# Editing a minibinder against an IscR family regulator

The binder covers a largely helical surface of its target, a bacterial DNA-binding transcriptional regulator of the IscR family. Positively charged arginines lie there beside a small hydrophobic patch of proline and valines. The 65-residue starting design meets this surface with its first, second and fourth helices.

Target sequence: MSANSRLTVAVHILSWMALVARKRADPVTSERIALSVNTNPVVIRRTLGLLHKAGLVRSHRGVNAGWTLAKSAAAITLRDVSAALEQEGPFGLHASPPNPGCPVGRGIQPALSRVYGSLDHLIQQHLARTTIEQVLADTLSMTPGSNGI

Starting binder sequence: DYDFDEDDENDYEFFMDIVNDPKLYRWLMRKFQRRYGSGVNKKDFVRLFKRYLKNSDAFEAFLAQ

A model of the two together, with the target as the first chain:
């Protein structure tokens, strides 16, 4: 089973918006964002809505409609983005309740929930160390060329 | 009128964003019609959209097809 790409798509959106913002202050349309991510427009709109609710992007209406970052790319951590998407941890519990007639069946889910909660905490701590600005810088360093834009 | 689940106000706002944008509405309606048949109407659209909102992984898989 593949991991979902929701965090990756959101980070791509914010990184691309950060790059464009260096050149122009105008809001960008979800259509332009969708071209960069190369995905369907409905996914982009849902993701922008979640980011907007979390205060990471700002929506603009009228003649100059579109989206801008609500915070500096240096102030947005991957933890902020993960929280905006309400991402769940990587490990799930049983799909069906275990056998309550068995002491392992009664205790295993609470015991593993403690372990998984600790892992989630470590994951979130690690995500908090990386900003959108840092992701963008790393991304651009992977691009072949003359050391720059 | 739409019988829309209001447990998550963000889901309602997302739904309204789609239905009020003619390009997005038409794109998604065509996607539903390709998958479920050309007889998909506005009532079917709402039902399908609500179903997919409850399972983000299934929604993304459907949209990627």
């Amino acid at each position: 089973m593949s991991a979902n790409s929701r965090l990756t798509v959101a980070v791509h959106i914010l990184s691309w918006m950060a790059l464009v913002a260096r050149k122009r202050a105008d809001p960008v349309t979800s259509e332009r964002i969708a071209l960069s991510v190369n995905t369907n427009p409905v996914v982009i709109r849902r993701t922008l809505g979640l980011l907007h609710k979390a205060g990471l992007v700002r929506s603009h209406r009228g003649v100059n409609a579109g989206w801008t970052l609500a915070k500096s790319a240096a102030a947005i951590t991957l933890r902020d983005v993960s929280a905006a998407l309400e991402q769940e941890g990587p490990f799930g519990l049983h799909a069906s309740p275990p056998n309550p007639g068995c002491p392992v069946g009664r205790g295993i889910q609470p015991a593993l929930s403690r372990v998984y909660g600790s892992l989630d905490h470590l994951i979130q701590q690690h995500l908090a160390r990386t900003t959108i600005e840092q992701v963008l810088a790393d991304t651009l360093s992977m691009t072949p060329g003359s050391n720059g834009i | 009128d739409y019988d829309f689940d209001e447990d998550d106000e963000n889901d309602y706002e997302f739904f309204m964003d789609i239905v009020n944008d003619p390009k997005l509405y038409r794109w998604l309606m065509r996607k539903f019609q390709r998958r479920y048949g050309s007889g998909v109407n506005k009532k079917d659209f709402v039902r399908l959209f609500k179903r997919y909102l409850k399972n983000s992984d299934a929604f993304e898989a459907f949209l990627a097809q």

All structures and effects on binding here are computed, not measured. Each variant is made from and compared with the parent, the best design up to that point. Edits are always in the binder.

## 1. Phe4Trp, Glu13Leu and Gln33Arg

Together, Phe4Trp, Glu13Leu and Gln33Arg are predicted to impair binding severely. The positions lie in a loop, helix 1 and helix 2, respectively, and none has a steady target contact in the parent. The variant cannot be placed reliably on the target, a result the contacts do not explain.

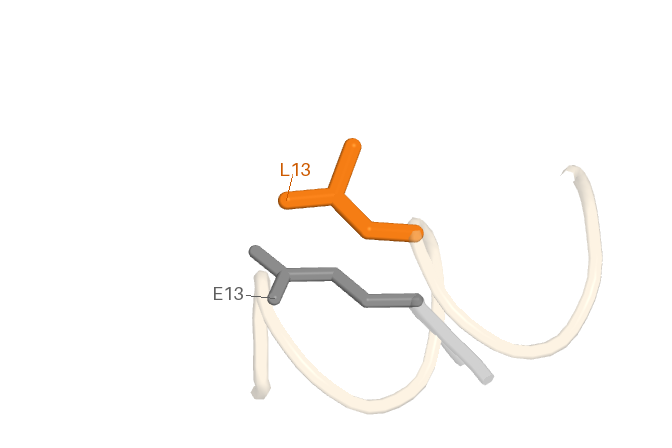
Glu13Leu, with no target residue near enough to draw; close-ups show the old side chain in gray, the new in orange and target residues in blue. In every panel, a dashed line is a polar contact in that particular model; some don't hold up in repeat predictions, and the text doesn't count them.

## 2. Leu63Trp

With Leu63Trp, predicted affinity is far lower. The parent's leucine, in helix 4, rests against target Asn40, Val42 and Val43. Tryptophan leaves the binding geometry uncertain, perhaps because its double ring is too bulky for this patch.

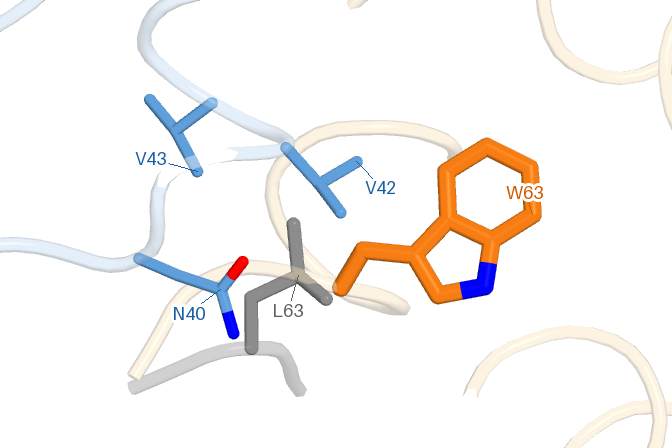
Leu63Trp beside target Asn40, Val42 and Val43.

## 3. Phe59Ala

Phe59Ala makes the modelled interaction much weaker. This helix 4 phenylalanine only grazes target Val42 and Arg46, yet with alanine no dependable pose emerges. Such light contacts hardly account for the loss, so the ring may instead support the binder's own fold.

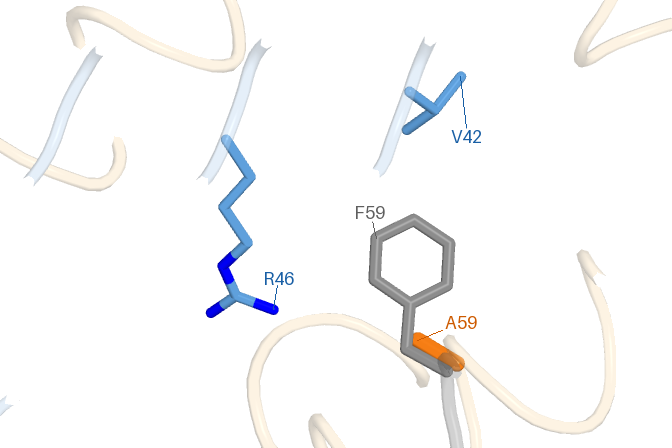
Phe59Ala, overlaid on the parent's pose, near target Val42 and Arg46.

## 4. Asn10Asp, Glu60Phe and Ala64Asn

Predicted affinity increases with Asn10Asp, Glu60Phe and Ala64Asn. In helix 1, Asp10 keeps the contact with target Lys53 and adds a hydrogen bond to target His52. In helix 4, Phe60 gives up glutamate's salt bridge to target Arg6 but packs against that arginine and the target's Val43, Arg46 and Leu50. Asn64 brushes target Thr39, Asn40 and Val43, where alanine had no steady contact.

Elsewhere, binder Glu13 gains a salt bridge to target Arg61. The credit cannot be divided among the edits, and all three enter the new parent.

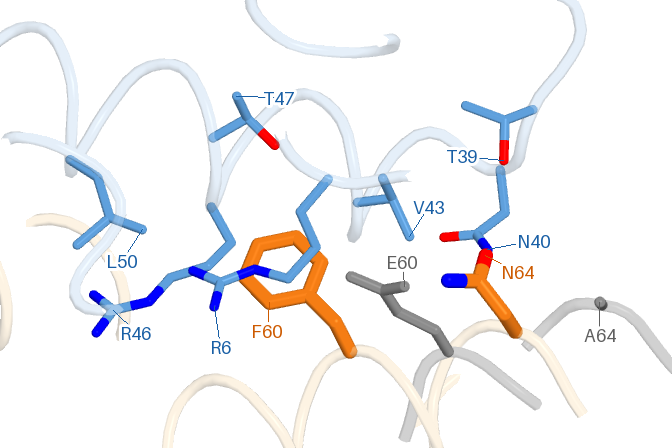
Glu60Phe and Ala64Asn with target Arg6, Thr39, Asn40, Val43, Arg46 and Leu50.

## 5. Phe60Leu

The Phe60Leu variant is inferior by the score. Leucine still touches target Arg6 and Arg46 but no longer reaches Val43 or Leu50. Hydrophobic character alone seems insufficient: a broad ring can lie along arginine side chains while also covering their nonpolar neighbours. Phe60 stays.

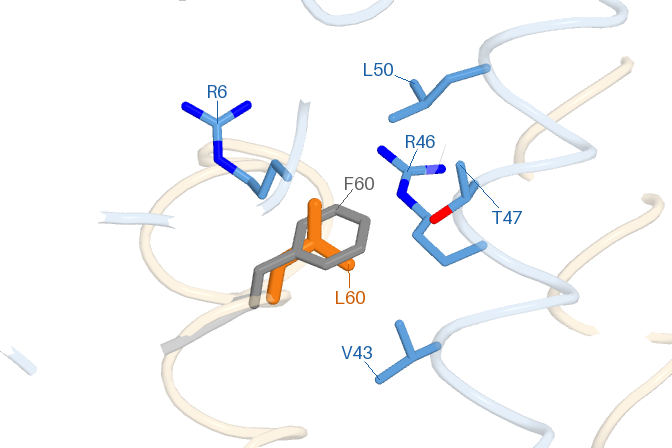
Phe60Leu among target Arg6, Val43, Arg46 and Leu50.

## 6. Ile18Leu

Ile18Leu leaves predicted affinity essentially unchanged. Both isomers pack against target Val42 from helix 1, so this contact appears to tolerate a shift in branching. The parent keeps isoleucine.

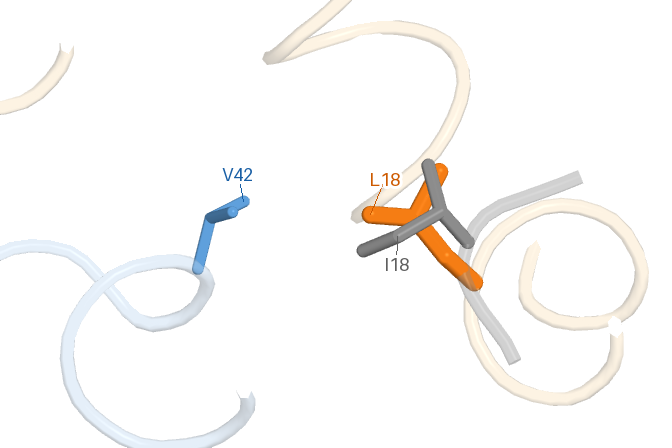
Ile18Leu next to target Val42.

## 7. Phe14His, Asp57Gln and Phe60Met

Combining Phe14His, Asp57Gln and Phe60Met sharply lowers predicted affinity. In the parent, Phe14 of helix 1 lies against target Val42, Arg45 and Arg46, Asp57 of helix 4 forms a salt bridge with target Arg6, and Phe60 packs nearby. The variant has no trustworthy pose. It loses two phenyl rings and a complementary charge at once, and any of these could matter.

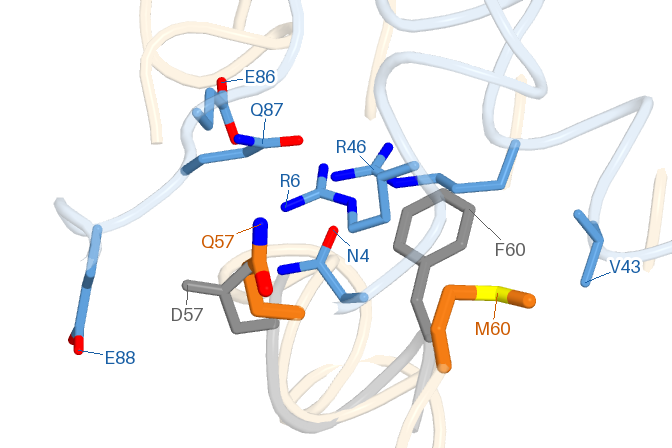
Phe60Met and Asp57Gln, overlaid on the parent's pose, near target Arg6, Val43, Arg46 and Glu88.

## 8. Phe14Arg

Phe14Arg is predicted to impair binding greatly, and the complex becomes uncertain. The edit takes the ring off target Val42 and puts a positive charge where target Arg45 and Arg46 would be its neighbours. Lost packing and repulsion probably both contribute.

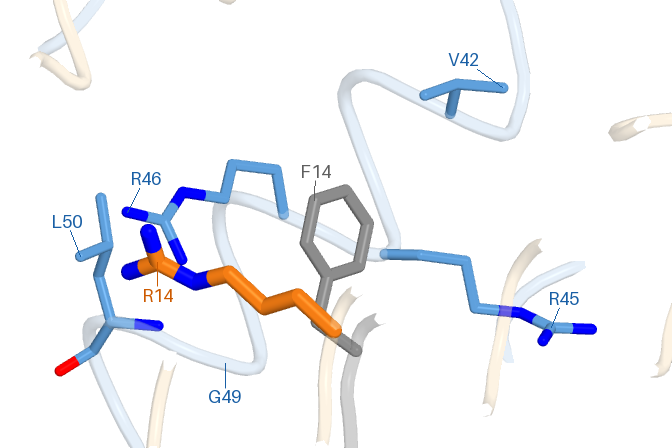
Phe14Arg, overlaid on the parent's pose, facing target Val42, Arg45 and Arg46.

## 9. Ser56Arg

The modelled interaction gets weaker with Ser56Arg. In the parent, this helix 4 serine hydrogen-bonds to target Glu86. Arginine makes a salt bridge there, packs on target Leu50 and bonds to the backbone of target Leu85, but it also approaches the like charge of target Arg46. Binder Asp57 meanwhile loses a hydrogen bond to the backbone of target Glu88. These costs apparently outweigh the added contacts.

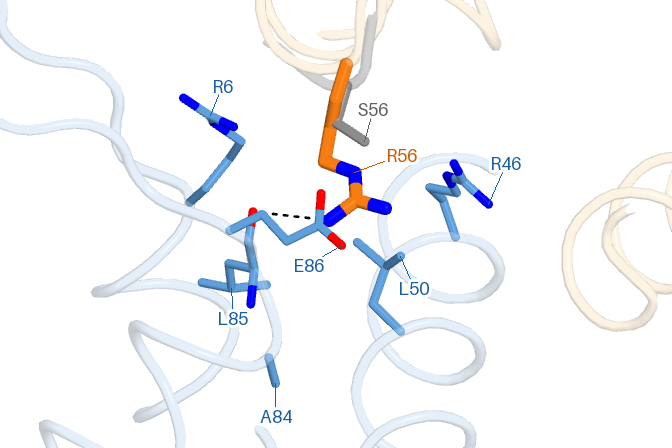
Ser56Arg with target Arg46, Leu50, Leu85 and Glu86.

## 10. Leu24Asn

Leu24Asn is predicted to improve binding. Leucine in helix 2 packs against target Pro41 and Arg45, whereas the more polar asparagine touches target Val42. Binder Ser56 gains a hydrogen bond to target Arg46, but binder Asp21 loses its salt bridge to target Arg45, and binder Leu63 its backbone hydrogen bond to target Asn40. This mixed exchange offers no clear reason for the gain. Asn24 is carried forward.

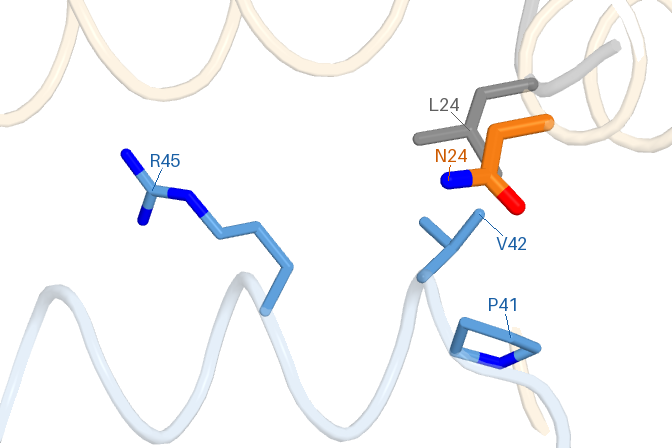
Leu24Asn near target Pro41, Val42 and Arg45.

## 11. Asp11Leu

Predicted affinity decreases steeply with Asp11Leu. The aspartate in helix 1 forms a salt bridge with target Arg46, which leucine hardly reaches. Binder Ser56 also loses its hydrogen bond to target Glu86. A nonpolar side chain seems a poor substitute for this charge pair.

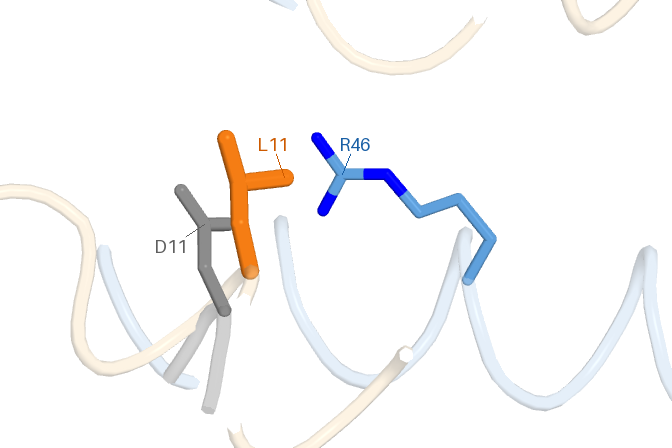
Asp11Leu beside target Arg46.

## 12. Asp17Thr

Asp17Thr is far inferior to the parent by the score. Threonine still touches target Arg45 from helix 1 but, being neutral, cannot keep aspartate's salt bridge. A new bridge from binder Asp11 to target Lys53 does not compensate, which suggests that Arg45 needs an acidic partner.

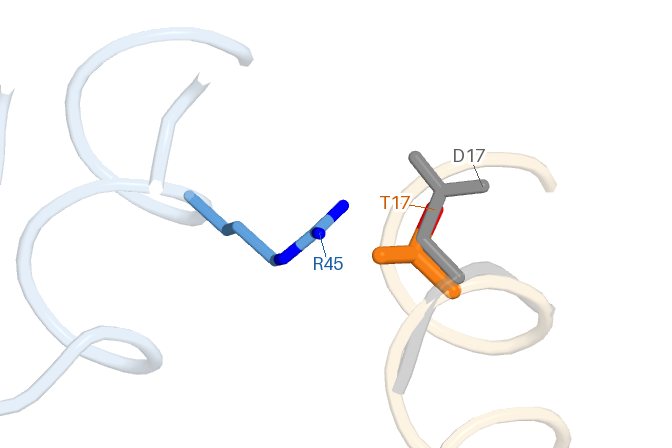
Asp17Thr beside target Arg45.

## 13. Asp11Glu, Asp17Glu and Leu53Arg

With Asp11Glu, Asp17Glu and Leu53Arg, the modelled interaction is much weaker, and no reliable pose is found. The glutamates retain the charges that pair with target Arg46 and Arg45, but each is one carbon longer. Binder Leu53, in helix 3, lightly touches target Arg46, so an arginine there could be repelled. The effects of length and added charge cannot be separated.

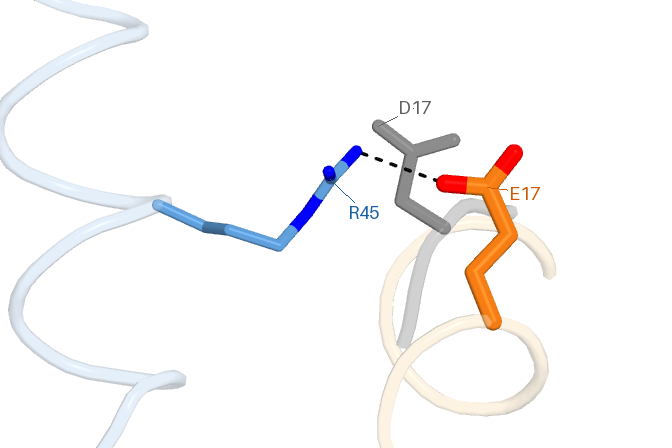
Asp17Glu beside target Arg45.

## 14. Phe14Trp, Lys23Arg and Phe59Asp

The variant carrying Phe14Trp, Lys23Arg and Phe59Asp has far lower predicted affinity. Its position on the target is unresolved. In the parent, Lys23 of helix 2 has no steady target contact, Phe14 packs on target Val42, Arg45 and Arg46, and Phe59 skims Arg46. Tryptophan might crowd the interface, or losing Phe59 might unsettle the fold, as suspected in variant 3.

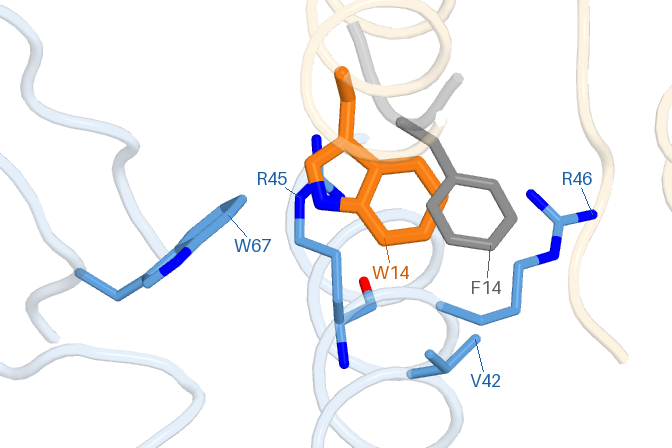
Phe14Trp, overlaid on the parent's pose, near target Val42, Arg45, Arg46 and Trp67.

## 15. Ser56Asp

Ser56Asp is superior by the score. Serine's hydrogen bonds to target Arg46 and Glu86 give way to a salt bridge with Arg46. Further along helix 4, the Leu63 backbone bonds to target Asn40 again, and Asn64 bonds to target Thr39. Binder Asp57 loses both its backbone bond and its like-charge contact with target Glu88.

Taken with Ser56Arg, this suggests that position 56 does best by complementing the charge of target Arg46. The variant becomes the parent.

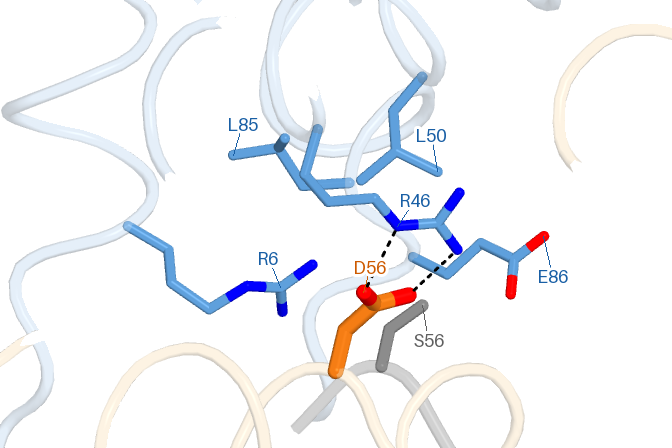
Ser56Asp with target Arg6, Arg46, Leu50 and Glu86.

## 16. Asp10Leu, Phe14Leu and Leu63Ile

Asp10Leu, Phe14Leu and Leu63Ile together cause a large drop in predicted affinity, leaving no credible pose. Leucine cannot make Asp10's side-chain hydrogen bond to target His52, and it offers less surface than Phe14 to target Val42, Arg45 and Arg46. Isoleucine at 63 moves the branch point over target Val42 and Val43 and favors helices less. No single edit can be blamed.

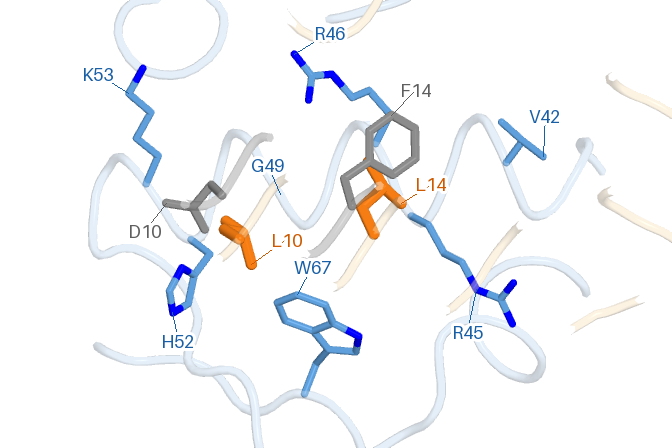
Asp10Leu and Phe14Leu facing target Val42, Arg45, Arg46, His52 and Lys53.

## 17. Phe60Asp

Under Phe60Asp, the modelled interaction gets far weaker. In this parent the ring covers target Ser5, Arg6, Val9 and Val43. Aspartate forms salt bridges with target Arg6 and Arg46 but keeps only the packing on Arg6. Binder Asp11 switches from target Arg46 to Lys53, binder Phe14 leaves target Val42, and binder Asp56 and Asp57 approach target glutamates. Even two salt bridges apparently cannot replace the ring's coverage.

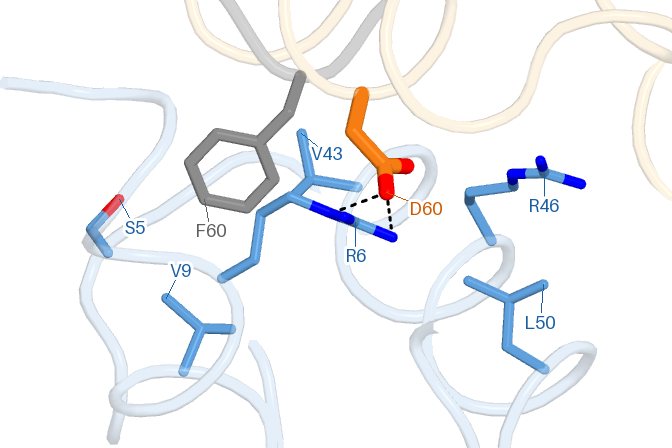
Phe60Asp among target Ser5, Arg6, Val9, Val43 and Arg46.

## 18. Asp56Glu, Asp57Ser and Leu63Ala

Predicted affinity is much lower with Asp56Glu, Asp57Ser and Leu63Ala. Glu56 preserves the salt bridge to target Arg46 and adds packing on target Leu50. Ser57, however, loses the bridge to target Arg6, while Ala63 only grazes target Val43, giving up Val42 and the backbone bond to target Asn40. The two shortened contacts are the likelier causes, though neither edit is tested alone.

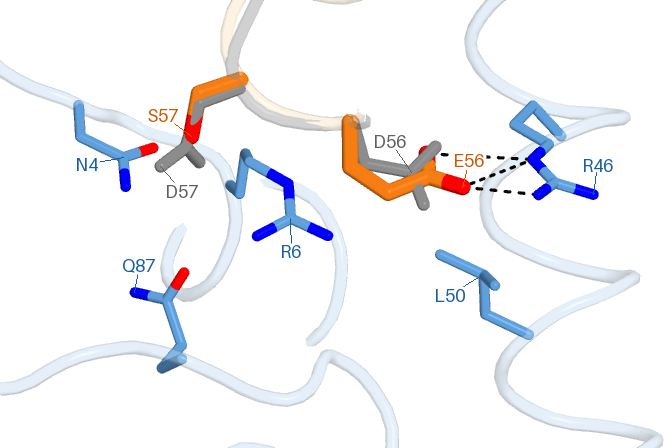
Asp56Glu and Asp57Ser near target Asn4, Arg6, Arg46 and Leu50.

## The resulting design

Variant 15 is the best overall, carrying Asn10Asp, Leu24Asn, Ser56Asp, Glu60Phe and Ala64Asn. Its predicted affinity is far higher than the starting design's, and its interface is modelled with confidence.

Final binder sequence: DYDFDEDDEDDYEFFMDIVNDPKNYRWLMRKFQRRYGSGVNKKDFVRLFKRYLKNDDAFFAFLNQ

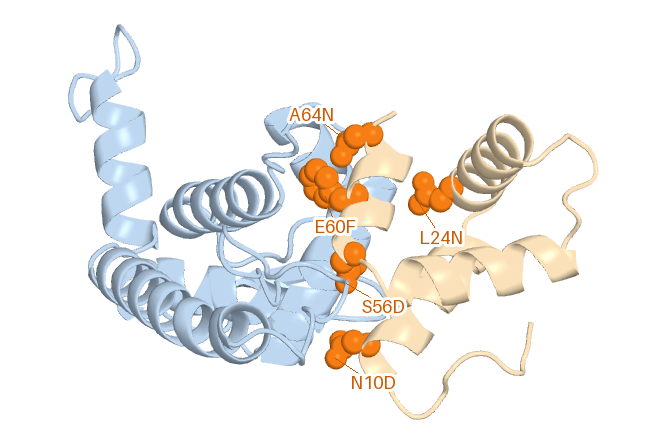
The final complex, with the target in pale blue, the binder in pale orange and side chains that differ from the start as orange spheres.

## What this target wants from a binder

The predictions favor acidic side chains facing the target's arginines: binder Asp11 and Asp56 at Arg46, Asp17 at Arg45 and Arg61, and Asp57 at Arg6. Single edits support this for positions 11, 17 and 56.

Among these charges, they favor well-fitted nonpolar groups. Binder Phe14 covers target Val42, Arg45 and Arg46, Phe60 covers target Ser5, Arg6, Val9 and Val43, and Leu63 sits on the target's Val42 and Val43. Binder position 18 accepts isoleucine or leucine, and Phe59 is worth keeping despite its scant contact. Asparagine is preferred to leucine at 24, for unclear reasons. Binder Asp10 and Asn64 hydrogen-bond to target His52 and Thr39, although their separate value is unknown.

The predictions disfavor arginine at binder positions 14 and 56, neutral replacements at 11 and 17, tryptophan at 63, and giving up the ring at 60, even in exchange for salt bridges.